A nanobody against a VOC family protein from Hydrogenophaga

A tryptophan lay among the strands of the binding site on this target, a VOC family protein from Hydrogenophaga, with other aromatic rings and both acidic and basic side chains around it. The binder was a nanobody, numbered sequentially here rather than by an antibody scheme. All structures and binding effects came from computation, not from measurement.

Target sequence: MAITKLRLAYHVHDDVAALSAFYEKALGFEYLFQDADRWLEMKVGDARFALASRAEAAEACRGPVLVFDSDDLEADADAIRRHGGEVTGQRDMGAHGRTLTARDPSGTVFQLFARPKGRHPT

Starting nanobody: QVQLQESGGGLVQAGGSLRLSCAASGTTVSSYPWGWYRQAPGKEREFVATISSDGSTKYADSVKGRFTISRDNAKNTVYLQMNSLKPEDTAVYYCAVFKGRFGGDEYWGQGTQVTVSS

Predicted starting complex, target first:
Amino acid sequence: MAITKLRLAYHVHDDVAALSAFYEKALGFEYLFQDADRWLEMKVGDARFALASRAEAAEACRGPVLVFDSDDLEADADAIRRHGGEVTGQRDMGAHGRTLTARDPSGTVFQLFARPKGRHPT
Amino acid sequence: QVQLQESGGGLVQAGGSLRLSCAASGTTVSSYPWGWYRQAPGKEREFVATISSDGSTKYADSVKGRFTISRDNAKNTVYLQMNSLKPEDTAVYYCAVFKGRFGGDEYWGQGTQVTVSS
Repeated sequence: MAITKLRLAYHVHDDVAALSAFYEKALGFEYLFQDADRWLEMKVGDARFALASRAEAAEACRGPVLVFDSDDLEADADAIRRHGGEVTGQRDMGAHGRTLTARDPSGTVFQLFARPKGRHPT
Repeated sequence: QVQLQESGGGLVQAGGSLRLSCAASGTTVSSYPWGWYRQAPGKEREFVATISSDGSTKYADSVKGRFTISRDNAKNTVYLQMNSLKPEDTAVYYCAVFKGRFGGDEYWGQGTQVTVSS
């Protein structure tokens, strides 16, 4: 049992700063931070929401992407494949963590997230 | 594993200035985005100012032109220079560091009170 929570969702847009103004002003989302022109993060209550440029987003994805916490990316990759899904990539971002990109059987792209390997979680 | 300590809050007359500091300990986080947020009594927390990993800054409309965020990477510290203070700036001010994209770890300070009297 490797999926532990829905971590966040993100939309894909190349001008993350411009799009965030809509969510801040129209919907009242709390702006948290922006990392270069690639990633912008907000909060909605207890939930995290982000905007990602195409350079940062899952490959070829234009719609929203759901990101789930995994405590075992390898086990989850195997489970995805066994149940008609496809693993399309993995990425190690160092201190930022690790992601796995997949498609469900309908072709919808989603991602899994795991903490960086091997160091003290406290 | 990162602890943030705010300082520099206090009581000030309208039109005055204060400088808040936020120092990080435990590990170096100077390359991550930092921000200042504030919460007035009975209101939700709101964004004030951020400085991203590349040094870019963003400000809430209500403070633009009056507040300046800056960072000293050598000291692992971020500052908020607050000029032309107004009573509506009265709040607890929190600093935060966001360690990682994709909903990475977030670290918040305990807050420092800023009170602006008329």

At the start, the binder's CDR3 covered that tryptophan, W39. Binder R101 formed salt bridges with target D35 and E56, F102 lay against target Y10, W39 and F113, and the backbone of G103 hydrogen-bonded to target R7 and E41. CDR1, CDR2 and the framework met the target strand from Y31 to D35. Each mutant was made from the best design so far, the incumbent, and compared with it.

Following R101K+G103E+G104D in CDR3, the complex was predicted to be less stable. No reliable pose emerged. Removing both glycines may have restricted the loop, and the acid at 103 replaced a residue bonded to the target's acidic E41, but the changes could not be separated.

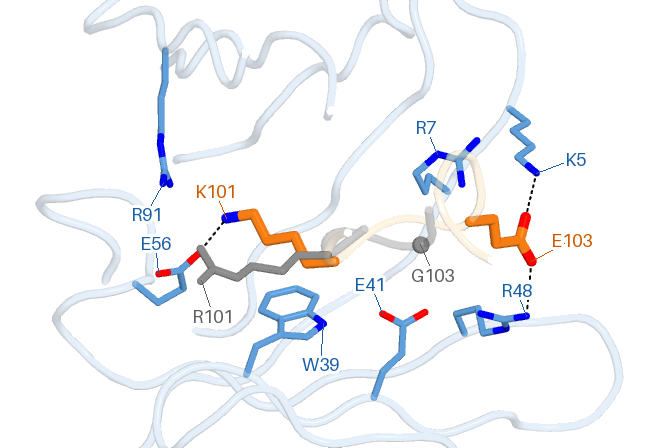
R101K and G103E near target R7, W39, E41 and E56, with old side chains gray, new ones orange and target residues blue. In every panel, a dashed line is a polar contact in that particular model; some don't hold up in repeat predictions, and the text doesn't count them.

With T50I+R101A in place, the binder was expected to underperform the incumbent. Its position on the target became uncertain. T50 in CDR2 had rested on target Y31, and alanine at 101 could not keep the arginine's salt bridges, so either change might have contributed.

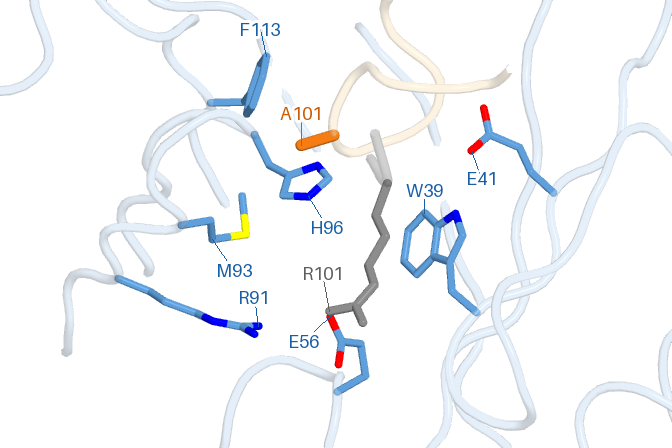
R101A beside target W39, E56 and R91.

For R101Y+G103E+E106W, the computed effect on binding was unfavorable. This mutant also lacked a dependable pose. It gave up the charges that had paired binder R101 with target D35 and E56, and binder E106 with target K43 and R48, which plausibly cost more than the new rings offered.

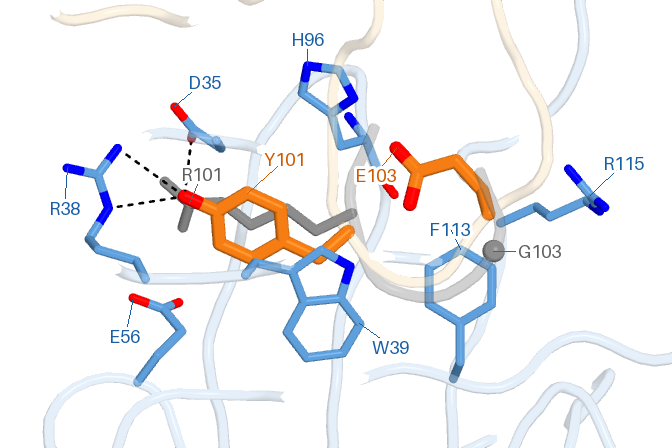
R101Y and G103E among target D35, R38, W39 and E56.

G103Y was predicted to be about neutral for binding. The glycine's backbone hydrogen bonds gave way to tyrosine packing against target R7, L8 and R48, apparently an even trade. The starting design remained the incumbent.

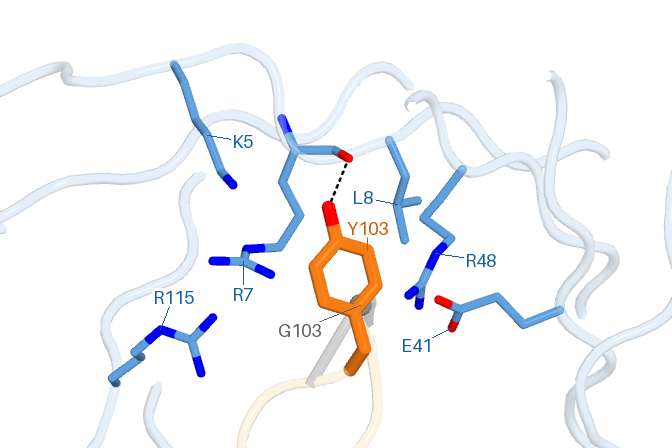
G103Y next to target R7, L8, E41 and R48.

S52I+F98S, when placed in the incumbent, shifted predicted binding sharply for the worse. No convincing pose was found. S52 in CDR2 had only grazed target Q34, whereas F98 in CDR3 had covered target L32 and F33. Losing that hydrophobic cover seemed the likelier cause, although neither change was tried alone.

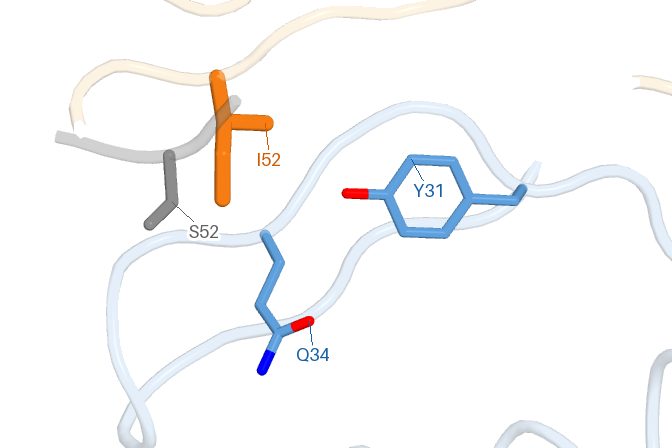
S52I near target Y31 and Q34.

Following F102W, the modelled complex was about equally stable. The larger ring kept much of the old packing, reached target V67 and Q111, and hydrogen-bonded to target E56. Elsewhere, binder Y32 left target H96 and binder S53 lost its bond to target D35, perhaps cancelling the gain. The change was not kept.

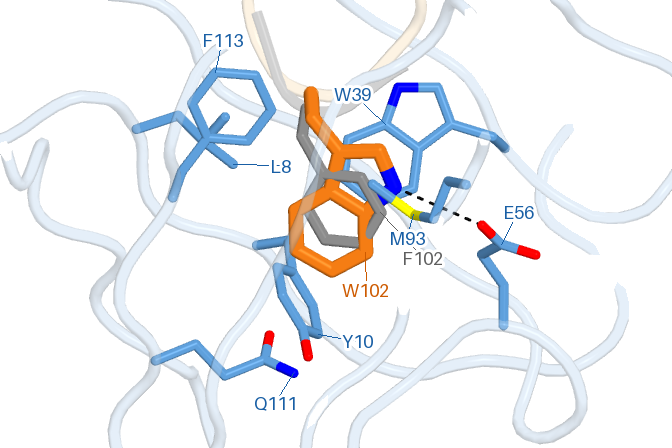
F102W amid target Y10, W39, E56 and F113.

With R101P+G103Y+G104S in place, the binder was predicted to outbind the incumbent. The pose shifted. Proline gave up the arginine's salt bridges and settled against target M93, H96 and F113. Y103 packed on target F33, D35 and W39 and hydrogen-bonded to D35, while S104 met target R7. Since G103Y alone had been neutral, with its ring elsewhere, the benefit seemed to need the neighboring changes; proline may have shaped the loop so that tyrosine took over the arginine's place. This mutant became the incumbent.

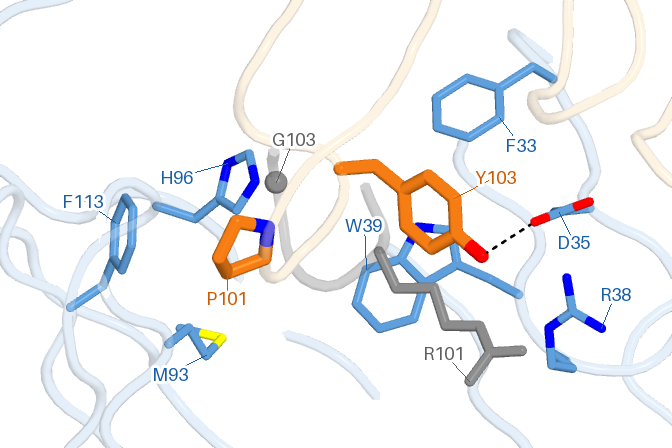
R101P and G103Y with target F33, D35, W39, M93 and H96, the old binder laid onto the new pose.

For S53D+P101E, the prediction was unfavorable. S53 in CDR2 had hydrogen-bonded to target D35 and R38; aspartate gained a salt bridge with R38 but put a negative charge beside D35. Glutamate at 101 lost contact with target H96, and binder F102 slipped off target L8 and Y10. Charge repulsion and a looser loop were both plausible costs.

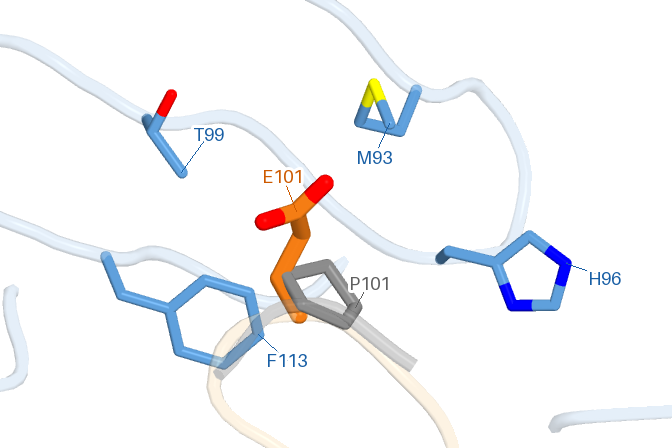
P101E beside target M93, H96 and F113.

S53V+F102D was computed to be strongly unfavorable for binding. The pose moved, and valine made no lasting contact where serine had formed hydrogen bonds. F102 had filled a largely hydrophobic pocket lined by target L8, Y10, W39, V67 and F113. Aspartate instead lay near the target's acidic D35 and E56, and a salt bridge to target R91 apparently could not compensate.

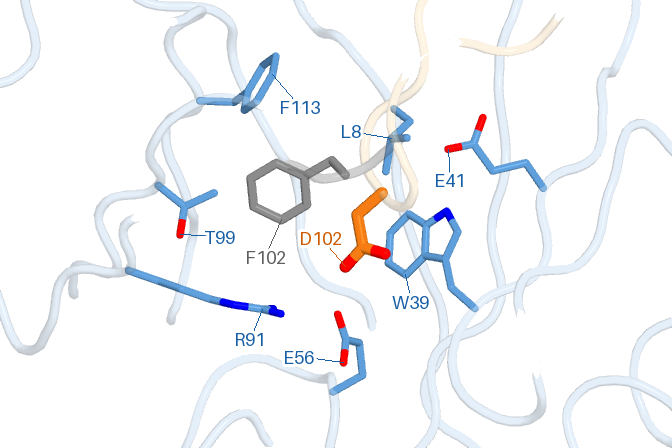
F102D among target W39, E56, R91 and F113.

F102L+Y107H, when placed in the incumbent, shifted predicted binding favorably. Leucine still met target Y10, W39, V67, T99 and Q111, so the pocket did not seem to require a ring. Y107 had only brushed target T122, whereas histidine hydrogen-bonded to target R119. Binder K99 also gained a hydrogen bond to target H96. Neither change could take sole credit, and both were carried forward.

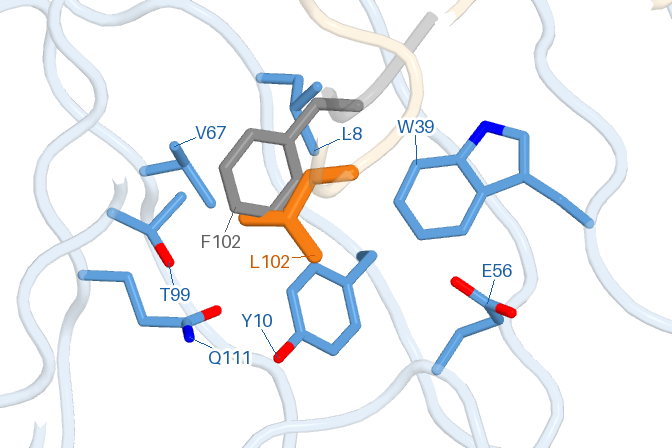
F102L with target Y10, W39, V67, T99 and Q111.

Following Y103F, the complex was predicted to be less stable. The ring still packed against target F33, D35 and W39, but the hydrogen bonds to target D35 and R38 disappeared. Because only a hydroxyl had been removed, this comparison suggested that the polar tip of the tyrosine mattered.

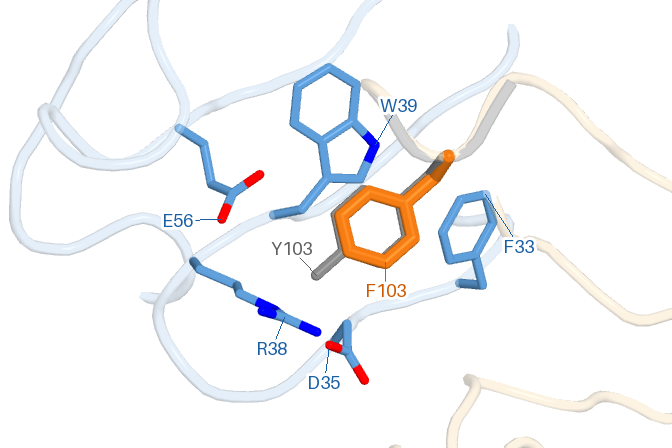
Y103F beside target F33, D35, R38 and W39.

With P33S in CDR1, the binder was expected to fall short of the incumbent. Proline had packed against target F33 and D35. Serine instead hydrogen-bonded to target D35 and the backbone of Q34, and binder K58 lost its salt bridge to target E24. The new bonds apparently did not repay the lost packing and rigidity.

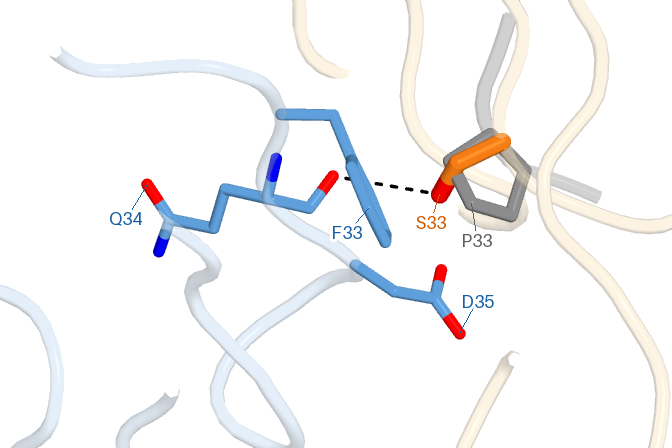
P33S next to target F33, Q34 and D35.

For P33L+P101Q+D105S, the modelled effect was severely unfavorable. The binder had no trustworthy pose. Both prolines had been packing residues, P33 on target F33 and P101 on target M93, H96 through T99 and F113, while D105 had touched target H96. Replacing the prolines together may have loosened CDR1 and CDR3 at once.

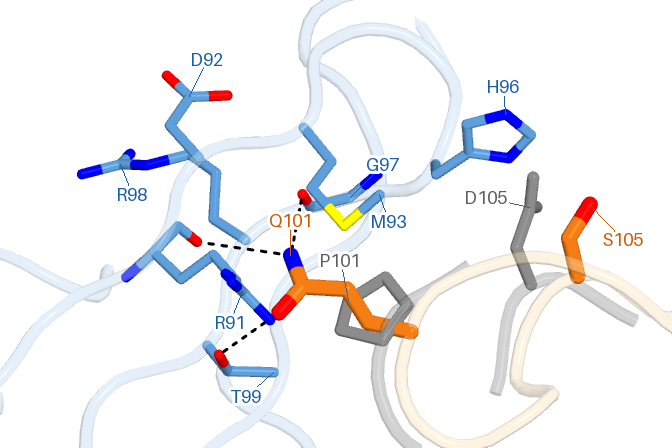
P101Q and D105S near target M93, H96, G97 and T99.

Y32R+F98Y+Y103F was predicted to be highly unfavorable for binding. The pose could not be established. Y103F had already been costly alone, and the larger loss here suggested further harm, either from a charge at binder 32, near target H96, or from a hydroxyl on the ring that covered target L32 and F33.

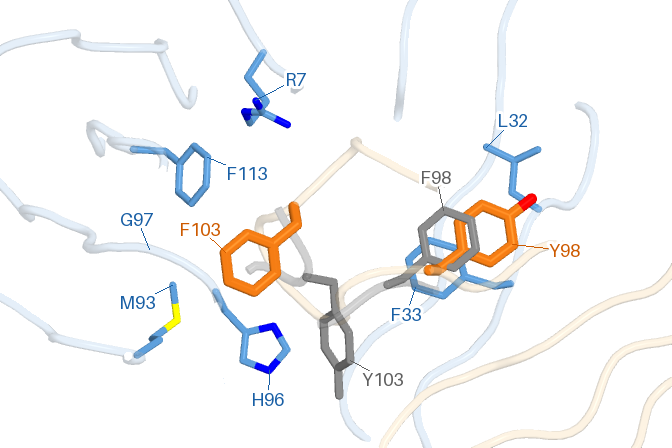
Y103F and F98Y with target L32, F33 and H96.

T50D+S52Q+S53L, when placed in the incumbent's CDR2, lowered predicted binding. Aspartate kept the hydrogen bond to target Y31 but lost the packing on target F33. Glutamine still bonded to the backbone of target A36, yet neither it nor leucine kept the serines' bonds to target D35. Small hydroxyl side chains seemed better suited to this edge.

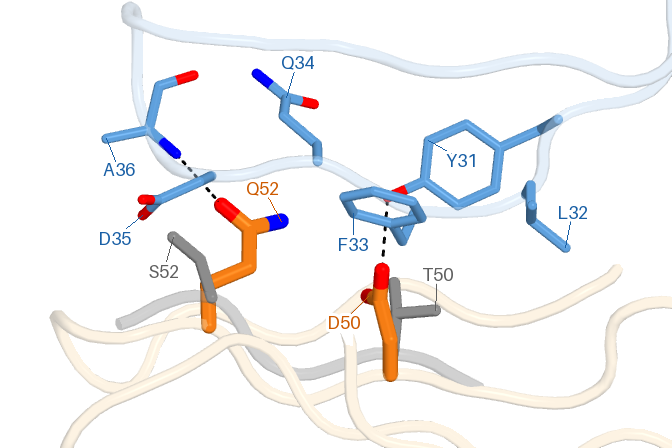
T50D and S52Q along target Y31, F33, D35 and A36.

Following L102F+Y103G+S104L, the computed complex was much less stable. Phenylalanine retained packing only on target Y10 and W39, while leucine at 104 kept the serine's contacts with target R7 and F113. Glycine gave up the tyrosine's hydrogen bonds and nearly all its packing. That was probably the main cost, as F102 had been tolerated earlier.

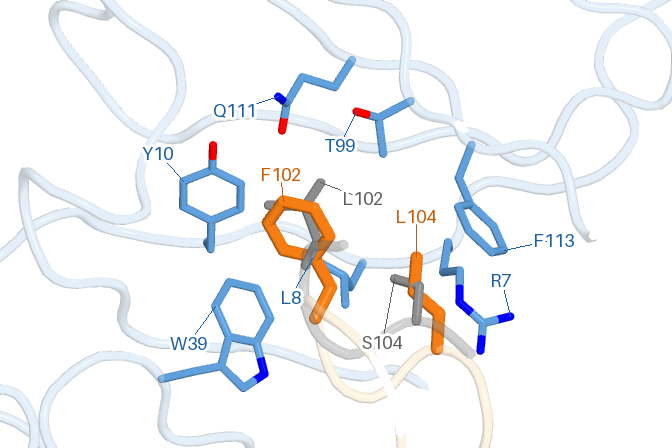
L102F and S104L near target R7, Y10, W39 and F113.

With Y32Q+Y103V in place, the binder was predicted to underperform the incumbent by a wide margin. Y32 had made little contact, and glutamine made none that lasted. Valine lay against target H96 rather than F33, D35 and W39, the pose shifted, and binder S52 and S53 lost bonds to target D35. The tyrosine at 103 may thus have helped hold the whole arrangement.

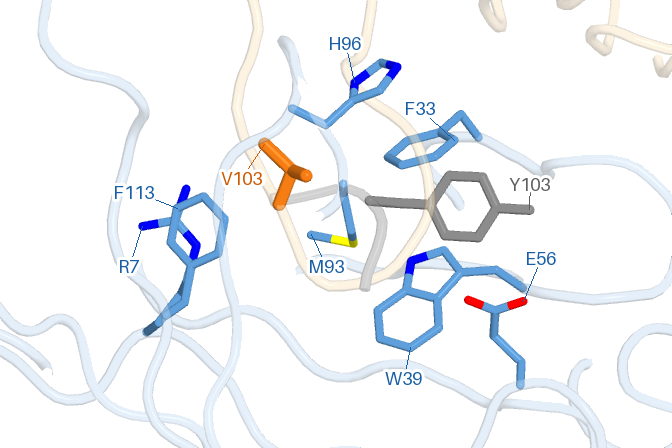
Y103V with target F33, W39 and H96.

For K99A in CDR3, the computed effect was favorable. Alanine lost the lysine's hydrogen bond to target H96 but still packed against it. Binder T27 now hydrogen-bonded to H96, and binder Y32 packed on target M93 and H96, although binder K58 lost its salt bridge to target E24. Trimming the long side chain seemed to let CDR1 approach. This mutant became the incumbent.

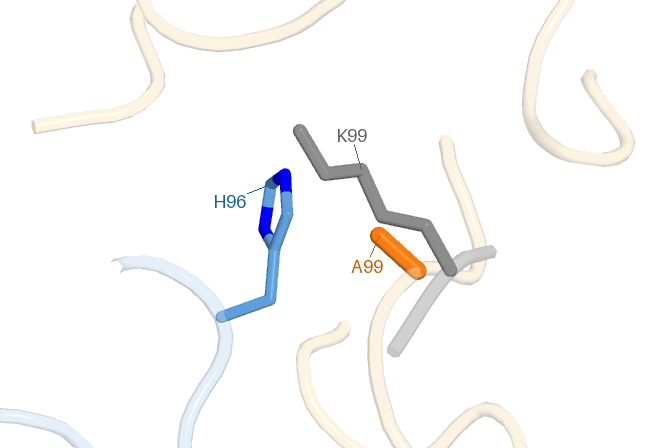
K99A beside target H96.

P101L was predicted to be unfavorable for binding. Leucine kept target M93 and T99 and reached R91, but lost G97, R98 and F113, while binder Y103 lost contact with target E56. Hydrophobicity alone therefore seemed insufficient; the compact ring and constrained backbone of proline probably mattered. The change was dropped.

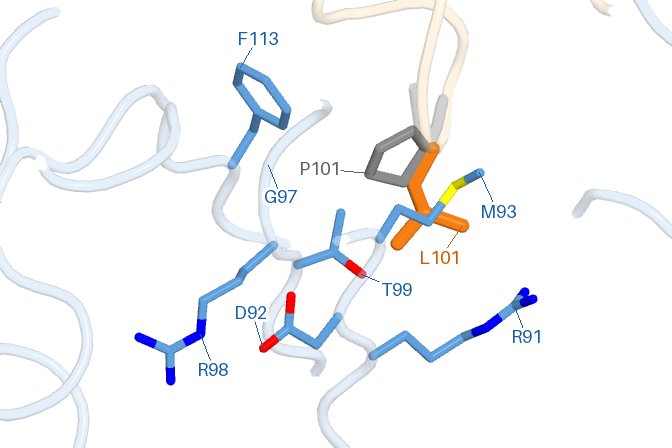
P101L among target R91, M93, G97, T99 and F113.

The best design overall carried K99A+R101P+F102L+G103Y+G104S+Y107H. It was predicted to bind far better than the starting nanobody, with a confidently modelled interface.

Final nanobody: QVQLQESGGGLVQAGGSLRLSCAASGTTVSSYPWGWYRQAPGKEREFVATISSDGSTKYADSVKGRFTISRDNAKNTVYLQMNSLKPEDTAVYYCAVFAGPLYSDEHWGQGTQVTVSS

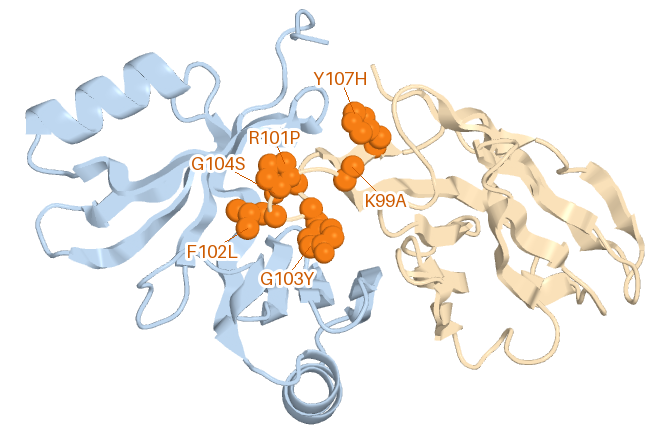
The whole final complex, with the target pale blue, the binder pale orange and side chains that differ from the start as orange spheres.

The predictions favored an interface carried by binder positions 101 to 103: proline at 101 against target M93 and F113, a hydrophobic side chain such as leucine at 102 in the pocket by target W39 and V67, and tyrosine at 103, packing on target F33 and W39 with its hydroxyl on D35. They also favored a small residue at 99 beside target H96 and proline at 33 against target F33. With less certainty, since these were changed only in combinations, they supported phenylalanine at 98 over target L32 and F33, and small hydroxyl side chains at 50, 52 and 53. The things to avoid, by the same predictions, were acids at 53, 101 and 102, removal of the hydroxyl or ring at 103, and replacement of either proline, even where the substitute offered a new hydrogen bond or salt bridge.